# A nanobody against an NTF2 fold immunity protein

The starting design is a nanobody that meets its target, an NTF2 fold immunity protein from the Chryseobacterium group, through all three CDR loops and part of its framework.

Target: MKIYLFFLLIVLSCNKKEEVSKYNYQNLSGQEKSQKAIEIAEEKFNEVYGKETMAKEQPLKAKKINDSVWFVSGTFNSKGFGGVAFGEVDVKNQRVIKYSHGE

Starting nanobody: QVQLVETGGGLVQAGGSLRLSCAASGNTIGTSTMGWFRQAPGKQRELVAAIQPSIPPYYADSVKGRFTISRDNTKGSVYLQMNSLKPEDTAVYYCAASRSVSPGGKIIYWGRGTQVTVSS

Predicted starting complex, target first:
């Protein structure tokens, strides 16, 4: 019983192909860069502040600072009044430059 | 405790202007997120504008371009400049401030409200 399940897991692992998607920043549209900034920031905000907290601050919004850097912030609303997360994202290098959360 | 006191409400004709002020008293001054809510008769309280350090102010779509929120951190005061007022802006306006508390929660402080009445 356990041995054949072990073989099935090995077979499924062997069928797992990593599709390495090459990141081509220069081919992204402005809208695609903005959405990418939101995704990168959201991953960091979820890690630091928690998914439950960040669910109350949706949607995240991005505003271009320069060619490679976007400012990303949460949304104020009556259901979650209080501080929201914000940060700066380098979309070219796919990293969060800085982040914080309001009170 | 934080107490919030609104001033500057009143009766104004459509097209006019009012400036609301919110003074905070107590131990906490002015790094909190602060905002203005309004509640018209028979309606739910709605967020009108909010201000947090380091991000742009928020405005409800119905007031964008007419209302401006600002803050004086030295005085611990927040203001709402209301221009081009419409009868639909008639409501009680409430100042609100949030404060983070441990663990992971927050407290929202509410003012008593100030009446704004815009006649046509």
């Amino acid at each position: 019983m356990k041995i054949y399940l072990f073989f099935l897991l090995i077979v499924l692992s062997c069928n797992k192909k990593e599709e390495v998607s090459k990141y081509n920043y220069q081919n992204l549209s402005g809208q695609e860069k903005s959405q990418k900034a939101i995704e990168i920031a959201e991953e960091k905000f979820n890690e630091v502040y928690g998914k439950e907290t960040m669910a109350k601050e949706q949607p995240l919004k991005a505003k271009k600072i320069n060619d490679s850097v976007w400012f990303v912030s949460g949304t104020f609303n009556s259901k979650g009044f209080g501080g929201v997360a914000f940060g700066e994202v380098d979309v070219k290098n796919q990293r969060v430059i800085k982040y914080s959360h309001g009170e | 405790q934080v107490q919030l006191v609104e001033t500057g409400g009143g009766l104004v004709q459509a097209g006019g202007s009012l400036r609301l002020s919110c003074a905070a008293s107590g131990n906490t001054i002015g790094t909190s997120t602060m905002g203005w809510f309004r509640q018209a008769p028979g309606k739910q309280r709605e967020l009108v504008a909010a201000i947090q350090p380091s991000i742009p102010p928020y405005y409800a779509d119905s007031v964008k371009g007419r209302f401006t929120i600002s803050r004086d951190n030295t005085k611990g005061s927040v203001y709402l400049q209301m221009n081009s007022l419409k009868p639909e802006d008639t409501a009680v306006y409430y100042c609100a401030a949030s404060r983070s508390v441990s663990p992971g929660g927050k407290i929202i402080y509410w003012g008593r409200g100030t009446q704004v009445t815009v006649s046509s």

Numbering is sequential along each chain, not by an antibody scheme. The binder's CDR2 covers target Phe71, Phe76 and Phe86, while CDR1, CDR3 and the framework surround target Phe81. Binder Thr33 and Ser98 hydrogen-bond to the backbone of the target's last residue, Glu103.

All structures and binding outcomes here come from computation, and none has been measured. Each round alters the incumbent, the best design so far, and is compared with it.

## CDR2 and CDR3

Q: What does p.Tyr58Glu do in CDR2?

A: Predicted affinity rises, and this variant becomes the incumbent. Tyrosine rests against target Phe76. Glutamate keeps that contact, hydrogen-bonds to the Phe76 backbone, touches target Thr75 and forms a salt bridge with target Lys61. These polar links plausibly explain the gain.

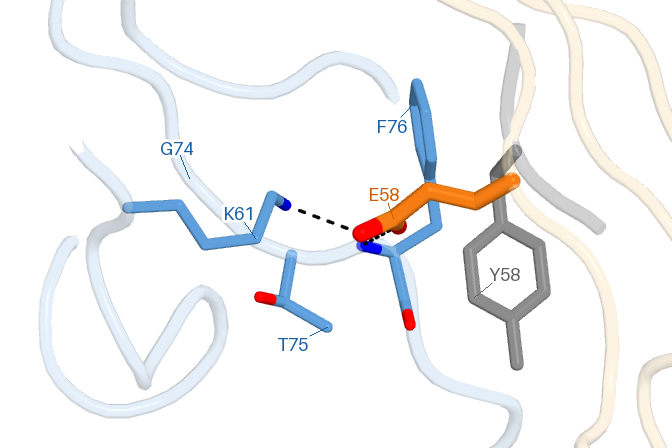
The p.Tyr58Glu substitution near target Lys61, Thr75 and Phe76, with the old side chain gray, the new one orange and target residues blue. Dashes in these pictures mark polar contacts in a single prediction; the text counts only contacts that most of the models share.

Q: How do p.Ser100Asn and p.Lys106His fare together in CDR3?

A: Predicted affinity falls sharply. In the incumbent, Ser100 grazes target Glu103, and Lys106 hydrogen-bonds to the backbone of target Gly80 and Phe81. The variant cannot be placed reliably, so its contacts offer no explanation.

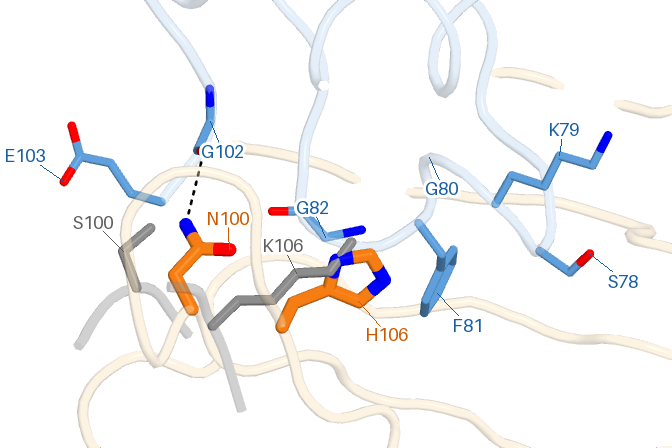
The p.Ser100Asn and p.Lys106His substitutions near target Gly80, Phe81 and Glu103.

Q: What follows from p.Ser54Val with p.Pro56Met in CDR2?

A: The variant is predicted to bind more weakly. Val54 adds target Phe71 to serine's contact with Phe86, while Met56, like proline, only brushes target Phe76. These contacts do not explain the loss, though removing proline may loosen the loop.

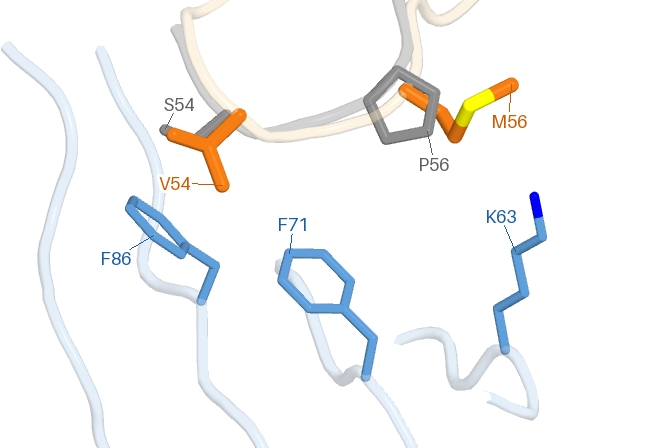
The p.Ser54Val and p.Pro56Met substitutions near target Phe71 and Phe86.

## Around target Phe81

Q: What happens with p.Ser98Leu in CDR3?

A: Predicted affinity is much lower. Serine lies against target Phe81 and hydrogen-bonds to the Glu103 backbone, whereas the leucine variant finds no dependable pose. Leucine lacks the hydroxyl and may be too bulky here.

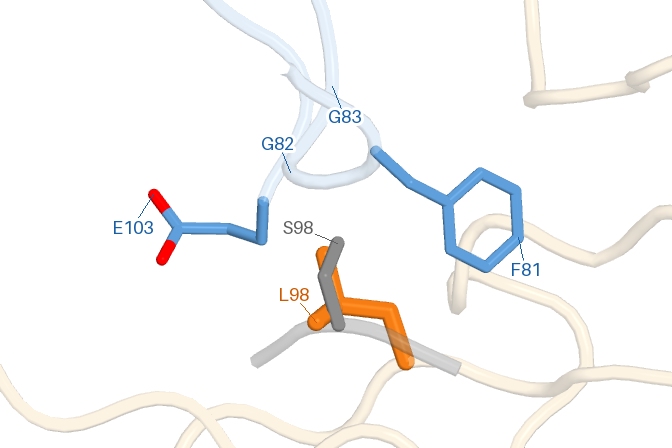
The p.Ser98Leu substitution near target Phe81 and Glu103.

Q: And p.Gly35Met in CDR1?

A: The design is predicted to bind far more weakly. Gly35 only skims target Phe81, and with methionine the complex cannot be modelled with confidence. Having no side chain, glycine probably leaves room for the target's ring.

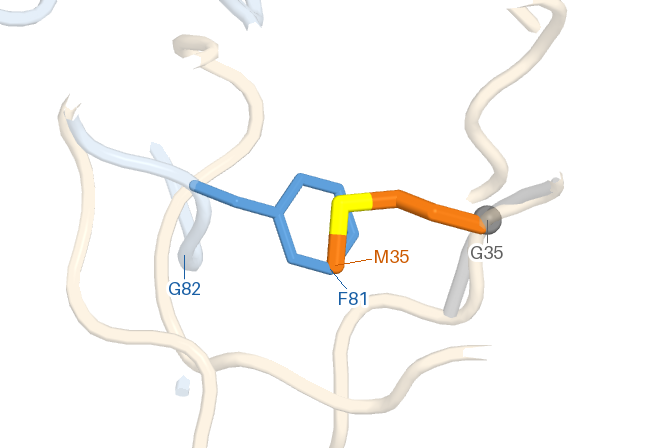
The p.Gly35Met variant laid onto the earlier design's pose, beside target Phe81 and Gly82.

## The aromatic patch and its neighbours

Q: What comes of pairing p.Thr28Asn in CDR1 with p.Ser54Pro in CDR2?

A: Predicted affinity is higher, and both substitutions carry forward. Asn28 lightly touches target Glu103, where threonine has no steady contact, and Pro54 reaches target Phe71 as well as Phe86. Binder Thr31 gains a backbone hydrogen bond with Glu103, and binder Ile55 meets target Ser73. Valine at 54 also reaches Phe71, so proline's rigidity may matter more than that contact, but neither substitution is tested alone.

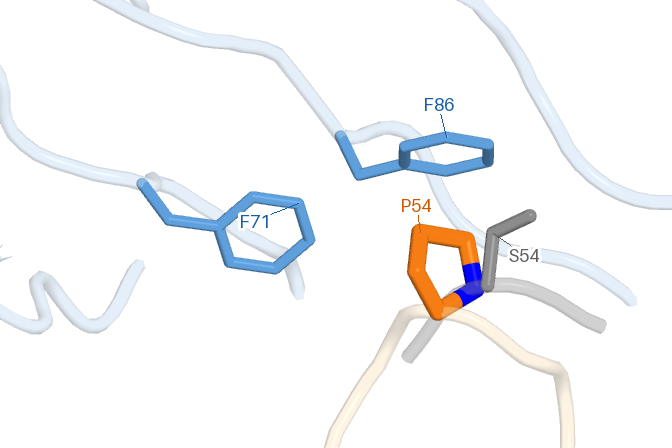
The p.Ser54Pro substitution beside target Phe71 and Phe86.

Q: What is the effect of p.Ile55Leu in CDR2?

A: Predicted affinity falls steeply. Both isomers contact target Phe71, Ser73, Phe76 and Phe86, but binder Pro54 loses Phe71 and binder Thr31 loses its backbone bond with Glu103. Isoleucine's branching near the backbone may help seat the loop.

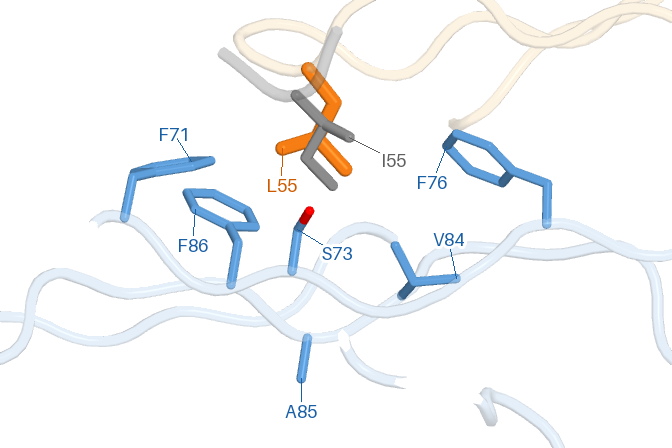
The p.Ile55Leu substitution among target Phe71, Ser73, Phe76 and Phe86.

Q: How does the binder respond to p.Ala50Val in CDR2 plus p.Ser98Tyr?

A: It is predicted to bind much more weakly. Val50 adds target Phe81 to alanine's Phe76 contact. Tyr98 spreads over target Phe81, Gly82 and Glu103 but lacks serine's hydrogen bond. Binder Thr31 and Thr33 lose bonds to the backbone of target Glu103 and Gly83, respectively, suggesting that added bulk displaces polar contacts.

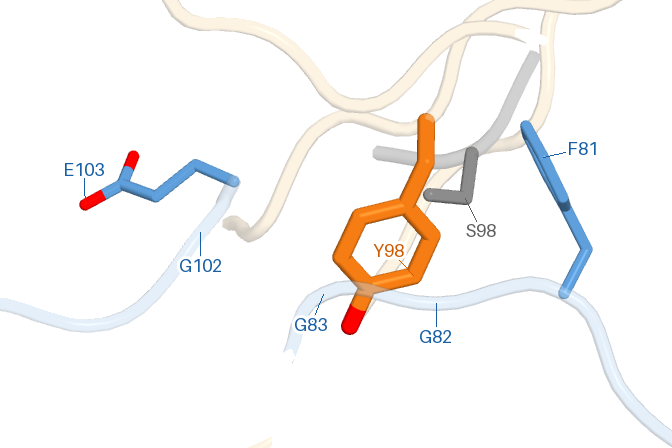
The p.Ser98Tyr substitution beside target Phe81, Gly82 and Glu103.

Q: Where do p.Gln52Val and p.Glu58Tyr, both in CDR2, lead?

A: The variant is predicted to bind more tightly and becomes the incumbent. Val52 keeps target Phe76 but gives up glutamine's Gly102 contact and Val84 backbone bond. The restored Tyr58 trades glutamate's polar links for contact with target Phe76 and Ser78.

Binder Thr33 gains hydrogen bonds with the Glu103 backbone, and binder Ile55 shifts from target Phe71 and Ser73 to Val84. Since glutamate outperforms tyrosine in the first round, the smaller Val52 may allow a better overall fit, though its share is not isolated.

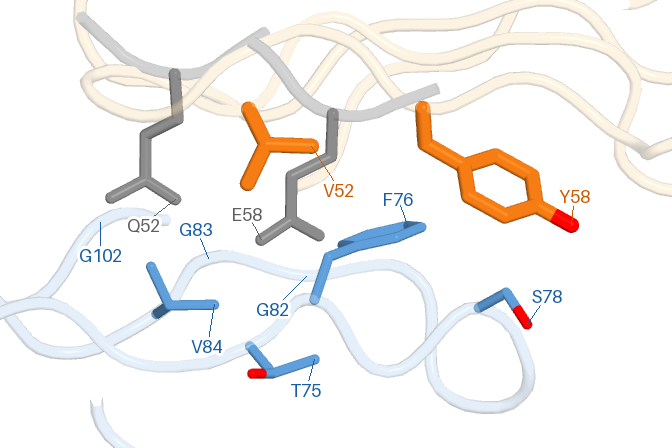
The p.Gln52Val and p.Glu58Tyr substitutions around target Phe76, Ser78 and Val84.

Q: What about p.Gly35Leu with p.Ala50Ile?

A: Predicted affinity drops a long way, and no trustworthy pose emerges. Gly35 and Ala50 sit by target Phe81 and Phe76, respectively. Crowding is a likely cause, consistent with earlier enlargements at both positions.

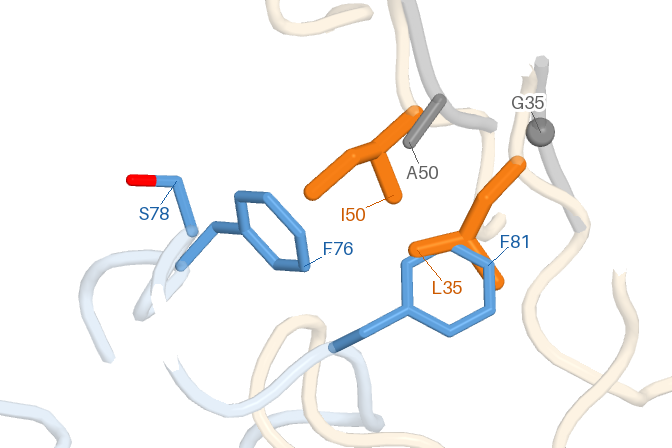
The p.Gly35Leu and p.Ala50Ile variant laid onto the earlier design's pose, near target Phe76 and Phe81.

Q: What results from p.Ile55Met with p.Lys106His?

A: Predicted affinity is lower. Met55 keeps target Val84 and adds Ser73, while His106 keeps the bond to the target's Gly80 backbone and adds Gly82. The contacts leave the decline unexplained, although methionine, like leucine, lacks isoleucine's branch near the backbone.

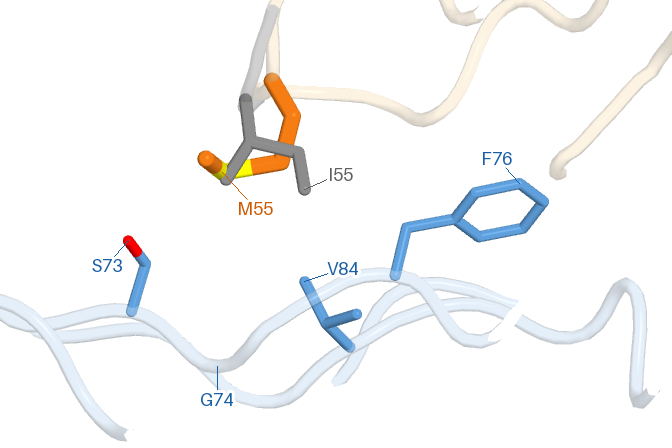
The p.Ile55Met substitution near target Ser73 and Val84.

Q: What does p.Tyr58Ile change?

A: Predicted affinity falls. Isoleucine retains target Phe76 but not Ser78, and binder Ala50 loses Phe76 too. It seems to supply neither tyrosine's reach nor glutamate's polar links.

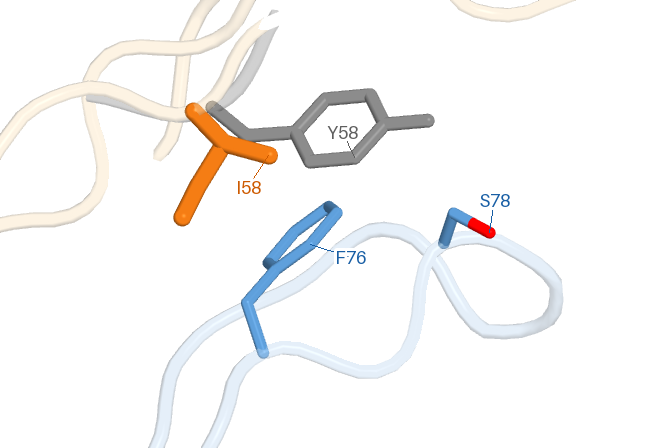
The p.Tyr58Ile substitution beside target Phe76 and Ser78.

Q: How do p.Pro54Phe and p.Tyr58Trp fare?

A: This design is predicted to bind far more weakly. Phe54 keeps target Phe86 but loses Phe71, while Trp58 matches tyrosine's partners. Target Glu103 loses hydrogen bonds with binder Thr33 and Ser100, and its salt bridge with binder Arg99. The larger rings may shift the whole binder.

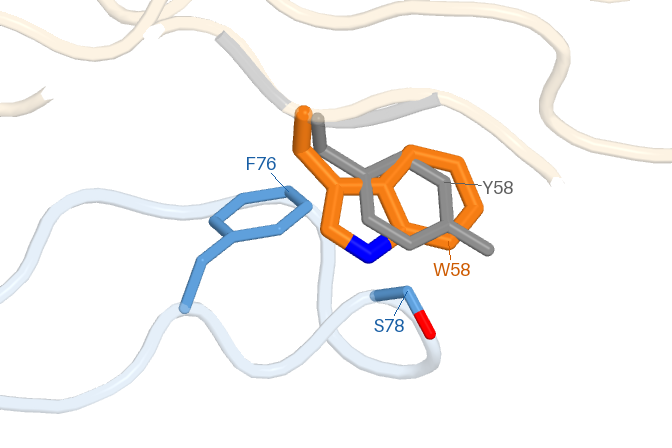
The p.Tyr58Trp substitution beside target Phe76 and Ser78.

## Around the target's C-terminus

Q: What does p.Ser98Gly do?

A: Predicted affinity is lower. Serine rests against target Phe81, whereas glycine only grazes Phe81 and Glu103. Alongside the leucine and tyrosine results, this suggests a space suited to a small side chain.

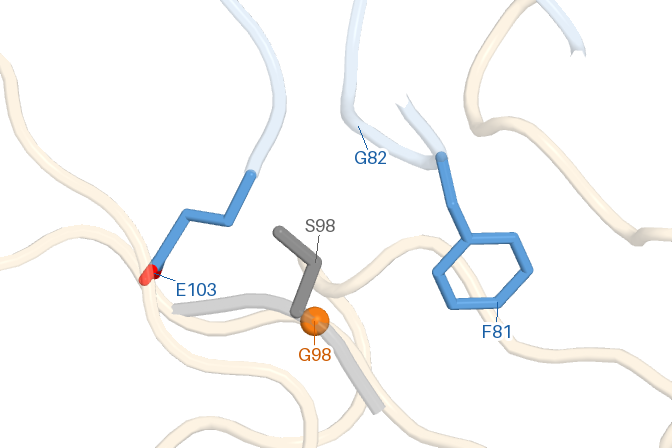
The p.Ser98Gly substitution near target Phe81 and Glu103.

Q: And p.Ser98Asp with p.Ser100Asn?

A: Predicted affinity falls heavily, leaving no credible pose. In the incumbent, Ser98 meets target Phe81, and Ser100 touches Glu103 and bonds to it through the backbone. Aspartate may repel the acidic Glu103, but Asn100 also features in an earlier large loss, so either could be responsible.

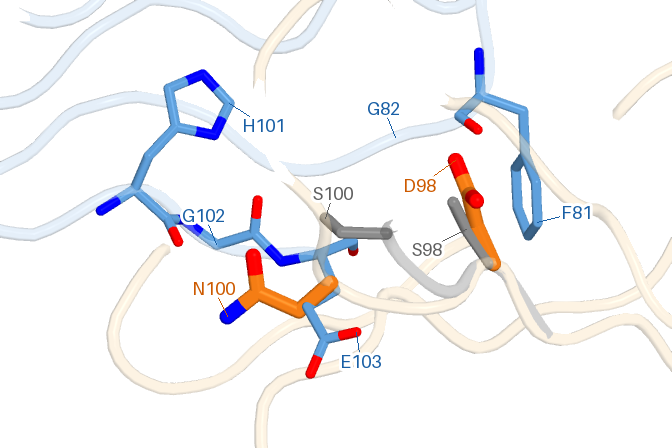
The p.Ser98Asp and p.Ser100Asn variant laid onto the earlier design's pose, near target Phe81 and Glu103.

Q: What follows from p.Thr31Tyr in CDR1 with p.Tyr58Gln?

A: The variant is predicted to bind more weakly. Thr31 hydrogen-bonds with target Glu103, including backbone to backbone, whereas Tyr31 merely brushes Gly102 and Glu103. Gln58 keeps target Phe76 but loses Ser78. Either loss could contribute.

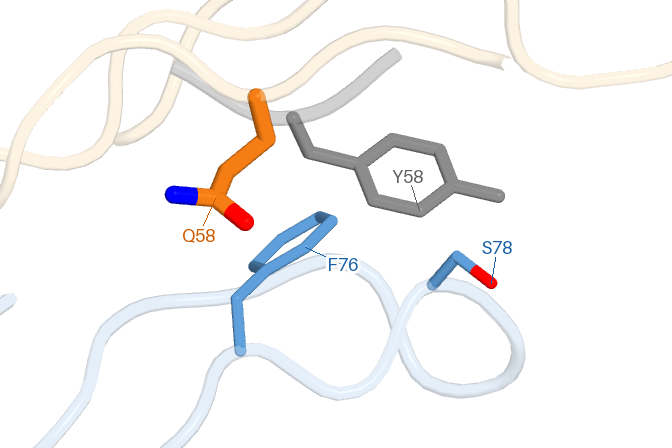
The p.Tyr58Gln substitution beside target Phe76 and Ser78.

Q: What happens with p.Thr31Ser and p.Pro54Tyr?

A: Predicted affinity is far lower. Tyr54 retains proline's partners, target Phe71 and Phe86, but Ser31 makes no lasting target contact. Binder Thr33 and Arg99 also lose their links to Glu103. The pattern resembles that of the Phe54 variant, so a large ring at 54 may disturb these distant bonds, though Ser31 could share the blame.

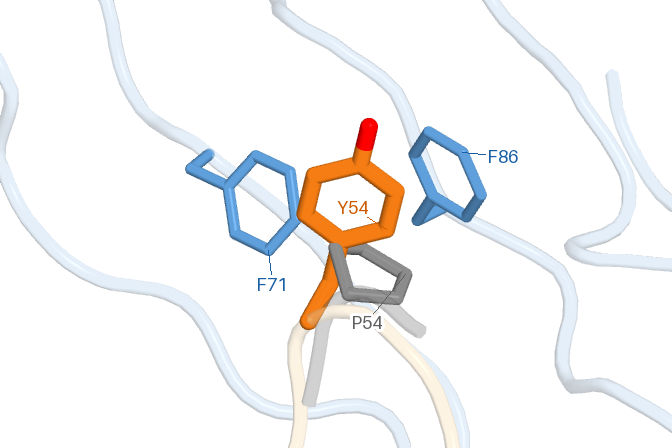
The p.Pro54Tyr substitution beside target Phe71 and Phe86.

## What the target wants

The best design comes from round nine and carries p.Thr28Asn, p.Gln52Val and p.Ser54Pro, with position 58 back at tyrosine. Its interface is modelled confidently, and it is predicted to bind far more tightly than the start.

Final nanobody: QVQLVETGGGLVQAGGSLRLSCAASGNNIGTSTMGWFRQAPGKQRELVAAIVPPIPPYYADSVKGRFTISRDNTKGSVYLQMNSLKPEDTAVYYCAASRSVSPGGKIIYWGRGTQVTVSS

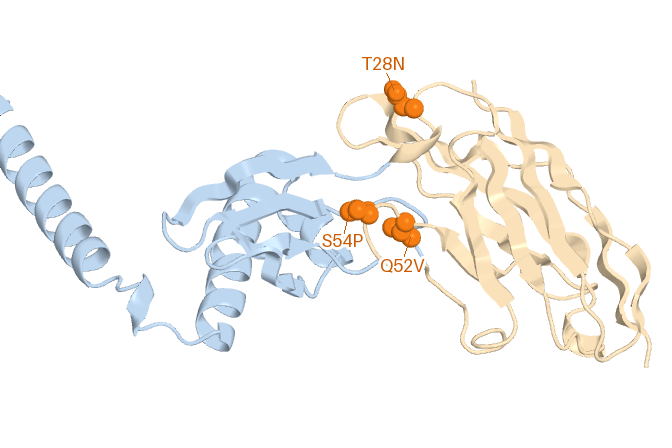
The final complex, with the target pale blue, the binder pale orange and side chains that differ from the start as orange spheres.

The predictions favor a close fit around the target's phenylalanines. Target Phe81 sits among binder Thr33, Phe37, Leu47, Ala96, Ser98 and Ile108, with glycine preferred at 35 and serine at 98. Target Phe76 is covered by binder Leu47, the compact Ala50 and Val52, and Tyr58; glutamate at 58 is favored in the earlier Gln52 setting. Binder Pro54 meets target Phe71 and Phe86, and isoleucine is the preferred residue at 55.

They also favor polar anchors: binder Thr31, Thr33 and Ser100 hydrogen-bonding with target Glu103, Arg99 pairing with its charge, and Lys106 bonding to the target's Gly80 backbone.

The models argue against bulk at binder positions 35 and 98, glycine at 98 and leucine at 55. On evidence from paired substitutions only, they also disfavor larger residues at 50, aromatic rings at 54 and asparagine at 100. Extra contact is seldom predicted to help when it costs the bonds to target Glu103.